Antibody binder design against the ribosomal silencing factor RsfS

Target, RsfS from Eubacteriales: MEKMIKKIHELLLDKKAQDIVTLSLKEVTTIADYFIVATGTSSTHINALSEHIEKELAKEHVYPKHKEGKLRGEWVLMDYTDIVIHIFNKELRSYYDLERIWNDAKRIEI

Starting antibody Fv, heavy (H:) and light (L:) chains, each numbered sequentially: VH: EVQLVESGGGLVQPGGSLKLSCAASGFTISKDDMNWVRQAPGKGLEWVARINSYWLGSDTYYADSVKDRFTISRDDSKNTAYLQMNNLKTEDTAVYYCARFSIFDTFGFDYWGQGTLVTVSS VL: QTVVTQEPSLTVSPGGTVTLTCGSSTGAVTTGNYANWVQQKPGQAPRGLIGSTSNRVSGTPARFSGSLLGGKAALTLSGVQPEDEAEYYCLLLGSTYDVFGGGTKLTVL

Here is the predicted structure of the unmutated complex.
Amino acid sequence: MEKMIKKIHELLLDKKAQDIVTLSLKEVTTIADYFIVATGTSSTHINALSEHIEKELAKEHVYPKHKEGKLRGEWVLMDYTDIVIHIFNKELRSYYDLERIWNDAKRIEI
Amino acid sequence: EVQLVESGGGLVQPGGSLKLSCAASGFTISKDDMNWVRQAPGKGLEWVARINSYWLGSDTYYADSVKDRFTISRDDSKNTAYLQMNNLKTEDTAVYYCARFSIFDTFGFDYWGQGTLVTVSS
Amino acid sequence: QTVVTQEPSLTVSPGGTVTLTCGSSTGAVTTGNYANWVQQKPGQAPRGLIGSTSNRVSGTPARFSGSLLGGKAALTLSGVQPEDEAEYYCLLLGSTYDVFGGGTKLTVL
Repeated sequence: MEKMIKKIHELLLDKKAQDIVTLSLKEVTTIADYFIVATGTSSTHINALSEHIEKELAKEHVYPKHKEGKLRGEWVLMDYTDIVIHIFNKELRSYYDLERIWNDAKRIEI
Repeated sequence: EVQLVESGGGLVQPGGSLKLSCAASGFTISKDDMNWVRQAPGKGLEWVARINSYWLGSDTYYADSVKDRFTISRDDSKNTAYLQMNNLKTEDTAVYYCARFSIFDTFGFDYWGQGTLVTVSS
Repeated sequence: QTVVTQEPSLTVSPGGTVTLTCGSSTGAVTTGNYANWVQQKPGQAPRGLIGSTSNRVSGTPARFSGSLLGGKAALTLSGVQPEDEAEYYCLLLGSTYDVFGGGTKLTVL
């Protein structure tokens, strides 16, 4: 799990995602074990981040259970079962504000 | 093919409680944001509550006018959203609509139910 | 508390063009307010028309377009039809609250 989180962070950094945060939800809810949240600067950038993650994880036979948001490119969600990745634009990240709502979630330093 | 059907409205005295249901068909209710919107007789639309998609942790939000009295919830196994209304006031008299907010398509309200009337009167 | 302001009523001739506006008490409306437009005909449930400023909901006629105009959200009807006579509500997304405007009654004469 920690290795997978580190890999996803590296892939996001590789394509210059902004404000990458991992929230541990194990002590808060059973929805997922982790949220990884990042900001993209444009729809092209958000889609590129998502494509990069999907392609690199597929080399290790890791596939998302579900993926949404490519057409609009304002928010892409990638559900890897225990890890849910959210790549927002700035506006939607502020609107949903997962970090503030999950105050008891632990931030994981990468 | 998408349908939202509200039920559970009726006449209740001030201080009473009601639970509204919004049965969804043609889509998976947990994958979008679900809302309750009300309309008092002869008045405009008022947003009441939202429950976010499962992927956003199903977080809930309320208008100030109903906060601490109303609770929005969702039962994913029944594909149904609910609005529990406690300590009802005459000001809560309205037609209550449930509405889907399509988070990955238009990012907007796309489907509405027919509404259910709640009358709070002594 | 945020107040969302719309013209109370507007009149347009069939085939004409009309623009409805939606302003916010907290400042200029931007794409970050994700303006929605909702139509309601007398005795009917509301119907979604536009999401996220300009995105037509499936089934919304092409004569409806959404935009930003002069610091407000705008709904423009071009080539107005008699069946467009309705009340139109704007909704703006805020940080924790979603707020409807008071609605614009559009009369087609």

All structures and shifts in binding described here are computer predictions, not laboratory measurements.

1. The first mutant combines H:K31→Y and H:D32→E in CDR-H1. H:K31 only grazes H66 of the target (whose residues carry no prefix), and H:D32 makes no lasting contact. This mutant should bind more avidly than the starting design, and both changes are kept. H:Y31 rests against H66, while H:W55 gains contact with W75 and a backbone hydrogen bond to W102. H:D33 and H:R50 lose their hydrogen bonds to Y96 and Y95. A ring plausibly suits the histidine better than a flexible lysine, although the two changes are not separated here.

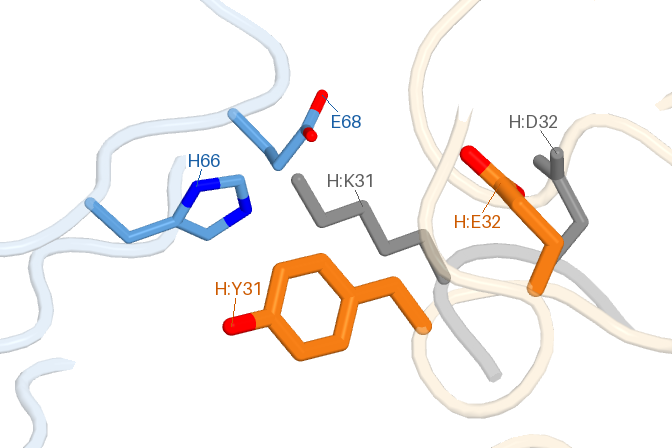
H:K31→Y and H:D32→E near H66 and E68, with old side chains in gray, new ones in orange and target residues in blue. Here and below, any dashes link polar atoms that lie close in one sampled model; the discussion ignores those that don't recur across predictions.

2. H:F104→Q, H:D105→E and H:T106→Q alter CDR-H3. H:F104 lies against E68, G69, W75 and L77, while H:D105 brushes L71 and R72, and H:T106 brushes R72. The prediction places this mutant below the best design so far, and it is dropped. The binder shifts, and H:Q104 reaches only E68. A polar amide is probably a poor substitute for a ring beside W75 and L77, though the other changes may contribute.

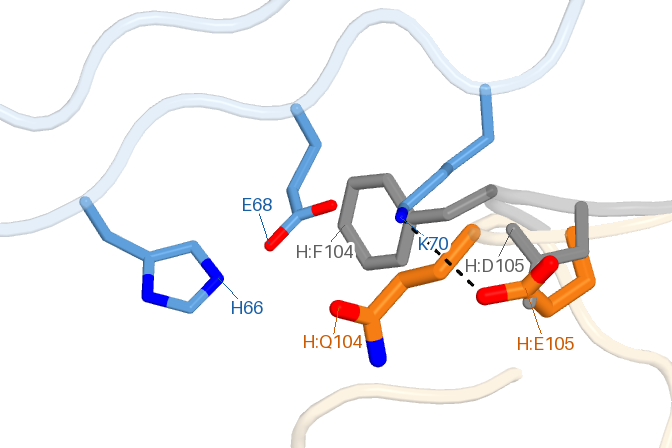
H:F104→Q and H:D105→E near target H66, E68 and K70, with the old binder laid onto the new pose.

3. H:D105→E is now made alone, lengthening the acidic side chain that skirts L71 and R72. The swap is expected to leave an about equally good binder and is not kept. H:E105 meets L71 and makes a backbone hydrogen bond to R72, but it approaches the like charge of E68, and the light chain loses contacts with E91. These effects may cancel.

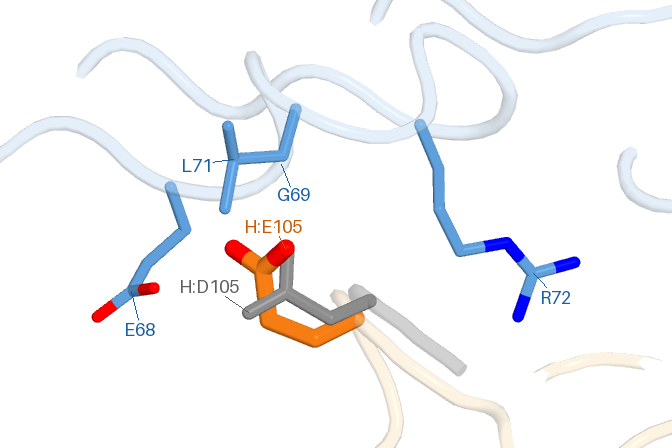
H:D105→E with target E68, G69, L71 and R72.

4. H:G57→A in CDR-H2 comes with H:I103→P and H:T106→Q in CDR-H3. H:G57 lightly touches I101 and W102, H:I103 leans on W75, and H:T106 grazes R72. For this mutant the predicted strength of binding grows, and all three changes carry forward. H:A57 settles against W102, H:P103 stays on W75, and H:Q106 has no stable contact. The added methyl may fill a small gap and proline may stiffen the loop, but no single change can be credited.

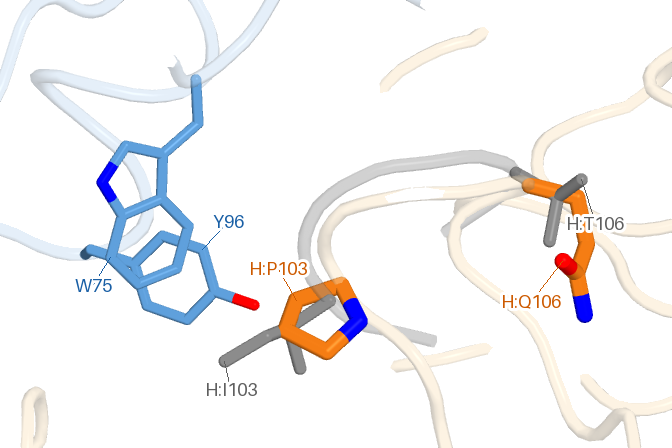
H:I103→P and H:T106→Q with target W75 and Y96.

5. L:Y34→V replaces a CDR-L1 ring that lies across the helical residues E91, L92 and Y95. The modelled interaction loses strength against the best design so far, so tyrosine stays. L:V34 touches only Y95, and H:F107 loses its own contact with Y95. Valine seems too short to cover this stretch of helix.

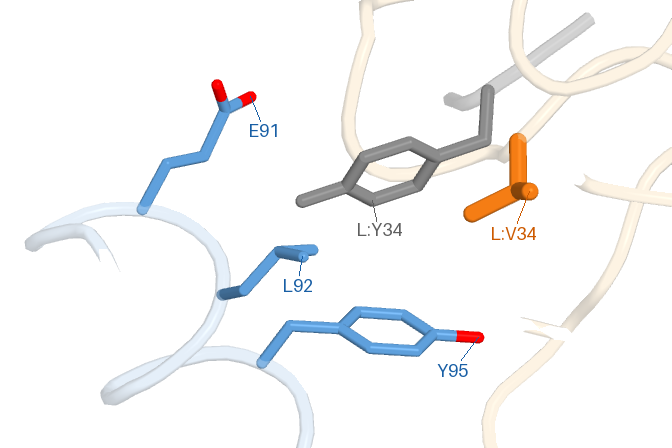
L:Y34→V with target E91, L92 and Y95.

6. H:L56→V in CDR-H2 is paired with H:F104→Y. The leucine contacts W75, Y96 and I101, and the phenylalanine E68, G69, W75 and L77. This mutant is predicted to bind far less avidly than the best design so far and is discarded. In a shifted pose, H:V56 trades I101 for L98, and H:Y104 sits against E68 and K70, off the hydrophobic W75 and L77. The added hydroxyl may be hard to bury there, but the shorter valine could also be responsible.

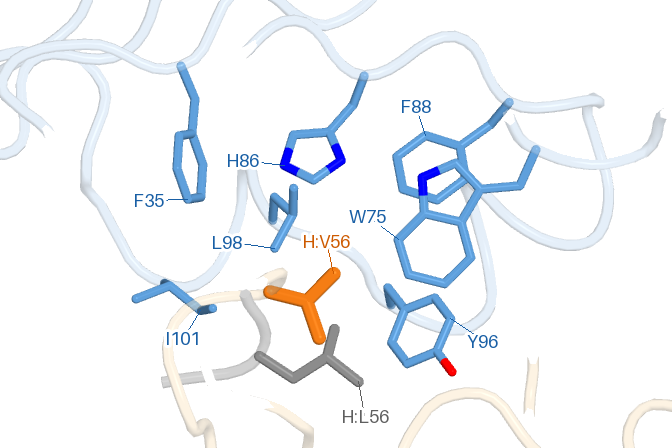
H:L56→V among target residues including W75, Y96, L98 and I101.

7. L:G94→R adds a long, charged side chain in CDR-L3, where glycine makes a backbone hydrogen bond to Y95. Computed binding is about level with the best design so far, and glycine is retained. The hydrogen bond disappears and L:R94 merely brushes Y95, which suggests that the bond contributes little.

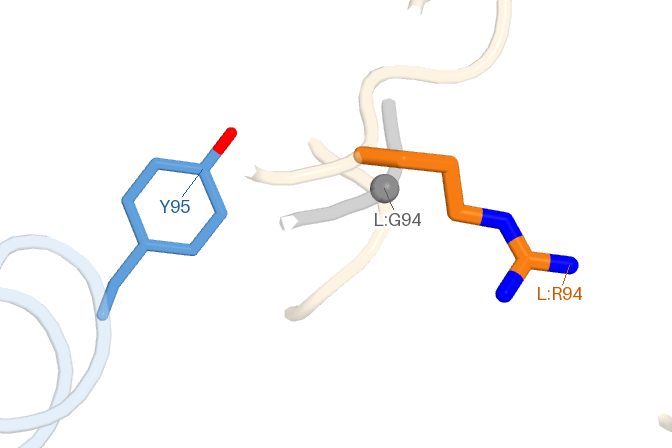
L:G94→R with target Y95.

8. H:Y31→D exchanges the ring resting on target H66 for a short acid. The swap is expected to leave a much weaker binder and is rejected. H:D31 finds no lasting partner, the pose moves, and H:W55 leaves W75 and V84. This single change shows that the position matters, probably because the ring steadies the pose. The new negative charge may add to the cost.

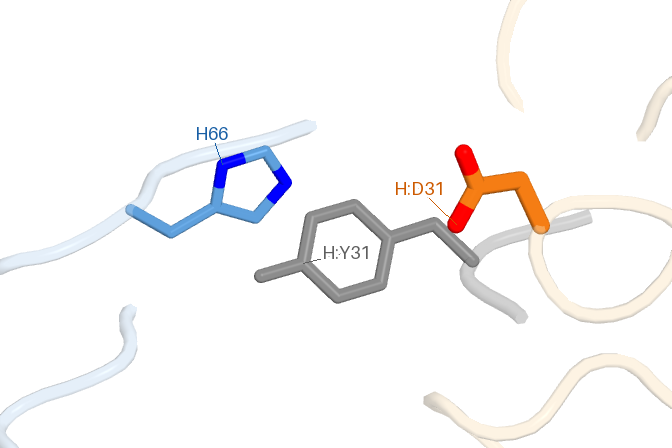
H:Y31→D with target H66.

9. H:P103→D puts an acid where proline contacts W75. The predicted strength of binding persists at about the same level, and proline stays. H:D103 still touches W75 and adds packing and a hydrogen bond with Y96, while H:F107 loses Y95. This position apparently accepts a polar side chain that has a partner available.

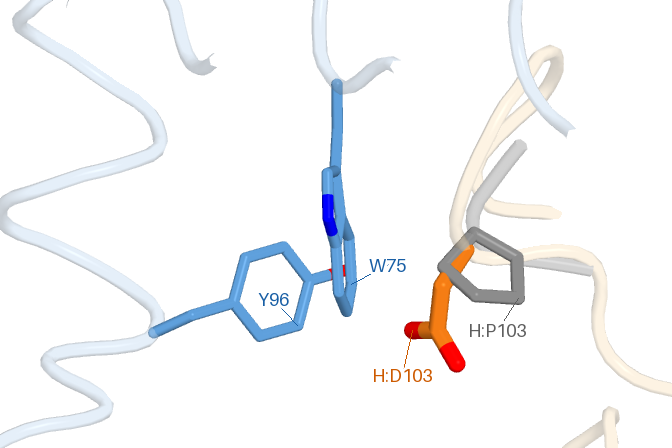
H:P103→D with target W75 and Y96.

10. H:L56→F, H:F104→L and L:Y34→D change three loops together. H:L56 touches W75, Y96 and I101; H:F104 touches E68, G69, W75 and L77; and L:Y34 touches E91, L92 and Y95. The computed interaction loses a great deal of strength against the best design so far, and nothing is kept. The binder cannot be placed reliably, so contacts cannot explain the result or assign it to one change.

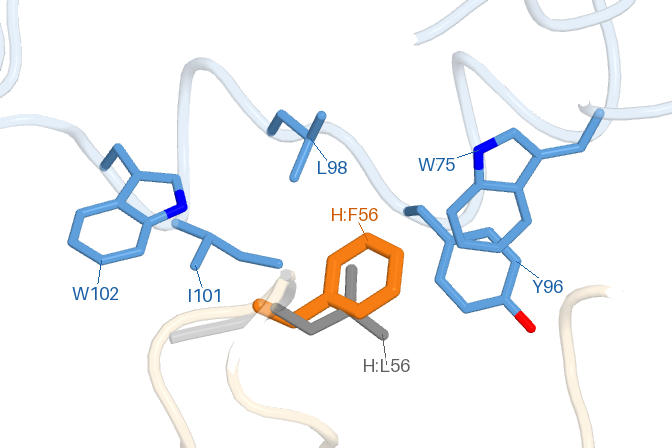
H:L56→F with target W75, Y96, L98, I101 and W102.

11. H:E32→D restores the starting residue where glutamate sits near the similarly charged E68. The mutant should bind about as avidly as the best design so far, which keeps its glutamate. H:D32 makes no regular contact, so any repulsion removed was probably minor. This points to H:Y31 as the source of the gain in mutant 1.

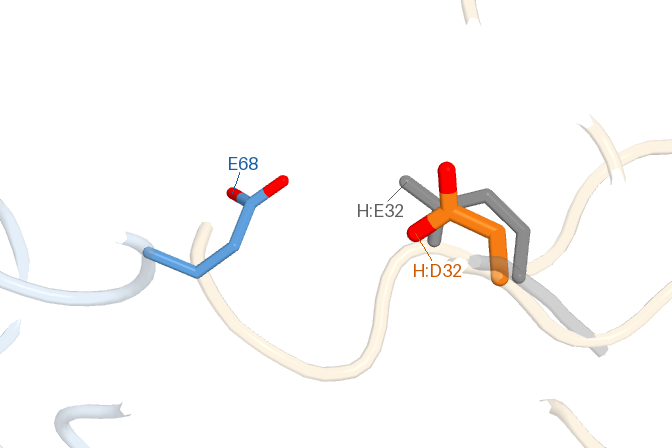
H:E32→D with target E68.

12. H:Y31→S and L:G94→P replace the ring on target H66 and the glycine that hydrogen-bonds to Y95. The prediction puts this pair far below the best design so far, and it is set aside. H:S31 has no firm contact, L:P94 only skims Y95, and the binder shifts, taking H:W55 off W75 and V84. The likeness to mutant 8 suggests that losing the ring is costly even without an added charge, although proline may share the blame.

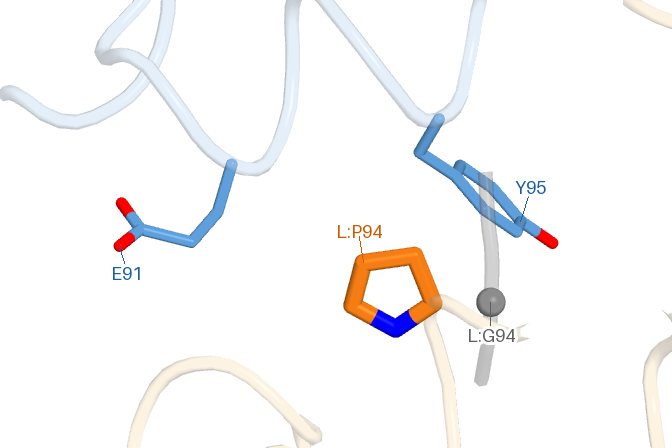
L:G94→P near target E91 and Y95, with the old binder laid onto the new pose.

13. H:F107→L trims a CDR-H3 side chain lying on L92, Y95 and Y96. The swap is predicted to leave a roughly equal binder, and phenylalanine remains. H:L107 holds L92 and Y96 but not Y95, so hydrophobic bulk appears sufficient here without a ring.

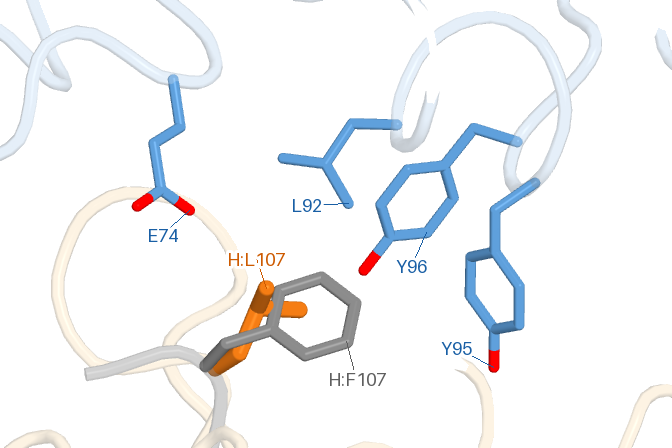
H:F107→L with target E74, L92, Y95 and Y96.

14. H:Y54→I changes the CDR-H2 residue resting on I31 in a target loop. The modelled strength of binding grows, and the change is adopted. H:I54 keeps the contact with I31, and neighbouring H:W55 now also reaches F35. A compact aliphatic side chain may fit I31 better and give the tryptophan room to settle.

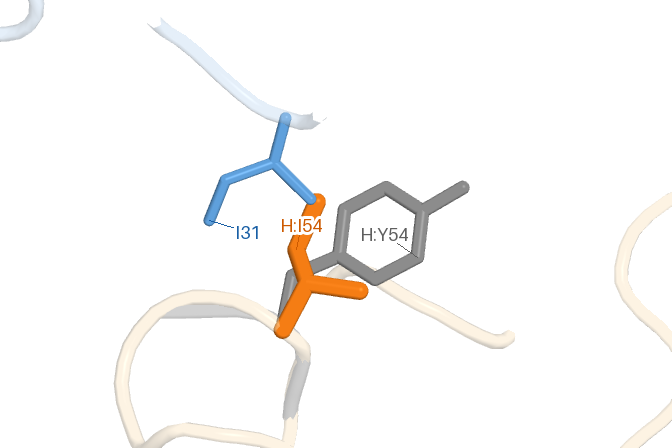
H:Y54→I with target I31.

15. H:F104→A removes the ring that covers E68, G69, W75 and L77. The predicted interaction loses strength against the best design so far, so phenylalanine is kept. H:A104 retains E68 and W75 but loses G69 and L77, and a new hydrogen bond from H:D105 to the G69 backbone does not make up the difference. A methyl is probably too small to fill this site.

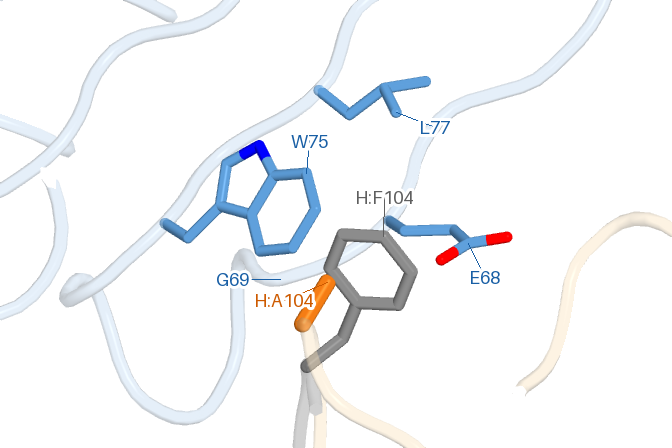
H:F104→A with target E68, G69, W75 and L77.

The best design overall is mutant 14, which is predicted to bind far better than the starting design. It carries H:K31→Y, H:D32→E, H:Y54→I, H:G57→A, H:I103→P and H:T106→Q, with the light chain unchanged.

Final sequence: VH: EVQLVESGGGLVQPGGSLKLSCAASGFTISYEDMNWVRQAPGKGLEWVARINSIWLASDTYYADSVKDRFTISRDDSKNTAYLQMNNLKTEDTAVYYCARFSPFDQFGFDYWGQGTLVTVSS VL: QTVVTQEPSLTVSPGGTVTLTCGSSTGAVTTGNYANWVQQKPGQAPRGLIGSTSNRVSGTPARFSGSLLGGKAALTLSGVQPEDEAEYYCLLLGSTYDVFGGGTKLTVL

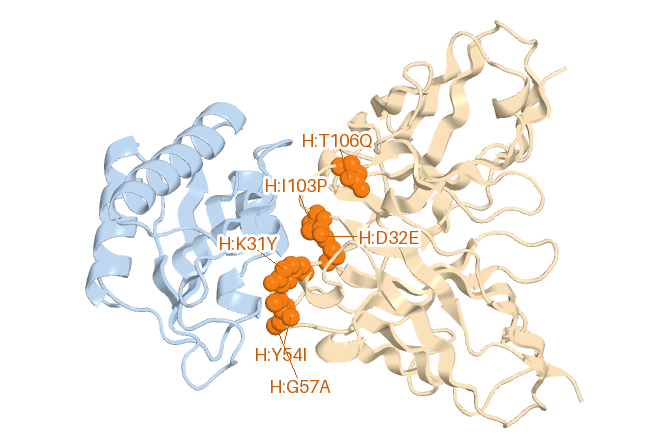
The whole final complex, with the target in pale blue, the binder in pale orange and side chains that differ from the start as orange spheres.

Against RsfS, the predictions favor a largely hydrophobic interface built around W75. H:W55, never itself changed, lies against F35, W75, L77, V84 and H86 of the target. Beside it, the favored design has a branched aliphatic H:I54 on I31, and H:L56 on W75, Y96 and I101. The small H:A57 meets W102, though it was introduced only alongside other changes. Rings are favored at three further sites: H:Y31 on H66, H:F104 across E68, G69, W75 and L77, and L:Y34 on L92 and Y95.

There is more freedom elsewhere. H:F107 tolerates leucine, H:P103 aspartate and L:G94 arginine, while either acid serves at H:E32 and H:D105. The predictions argue against small or acidic replacements for H:Y31 and against shrinking H:F104 or L:Y34. Every mutant that replaces H:F104 fares worse, and because H:L56 was changed only together with it, the leucine's own tolerance is unknown. They also argue against trading packing for hydrogen bonds: those from H:D33 and H:R50 return in the shifted poses that pull H:W55 off W75, and all of those mutants are predicted to bind more weakly.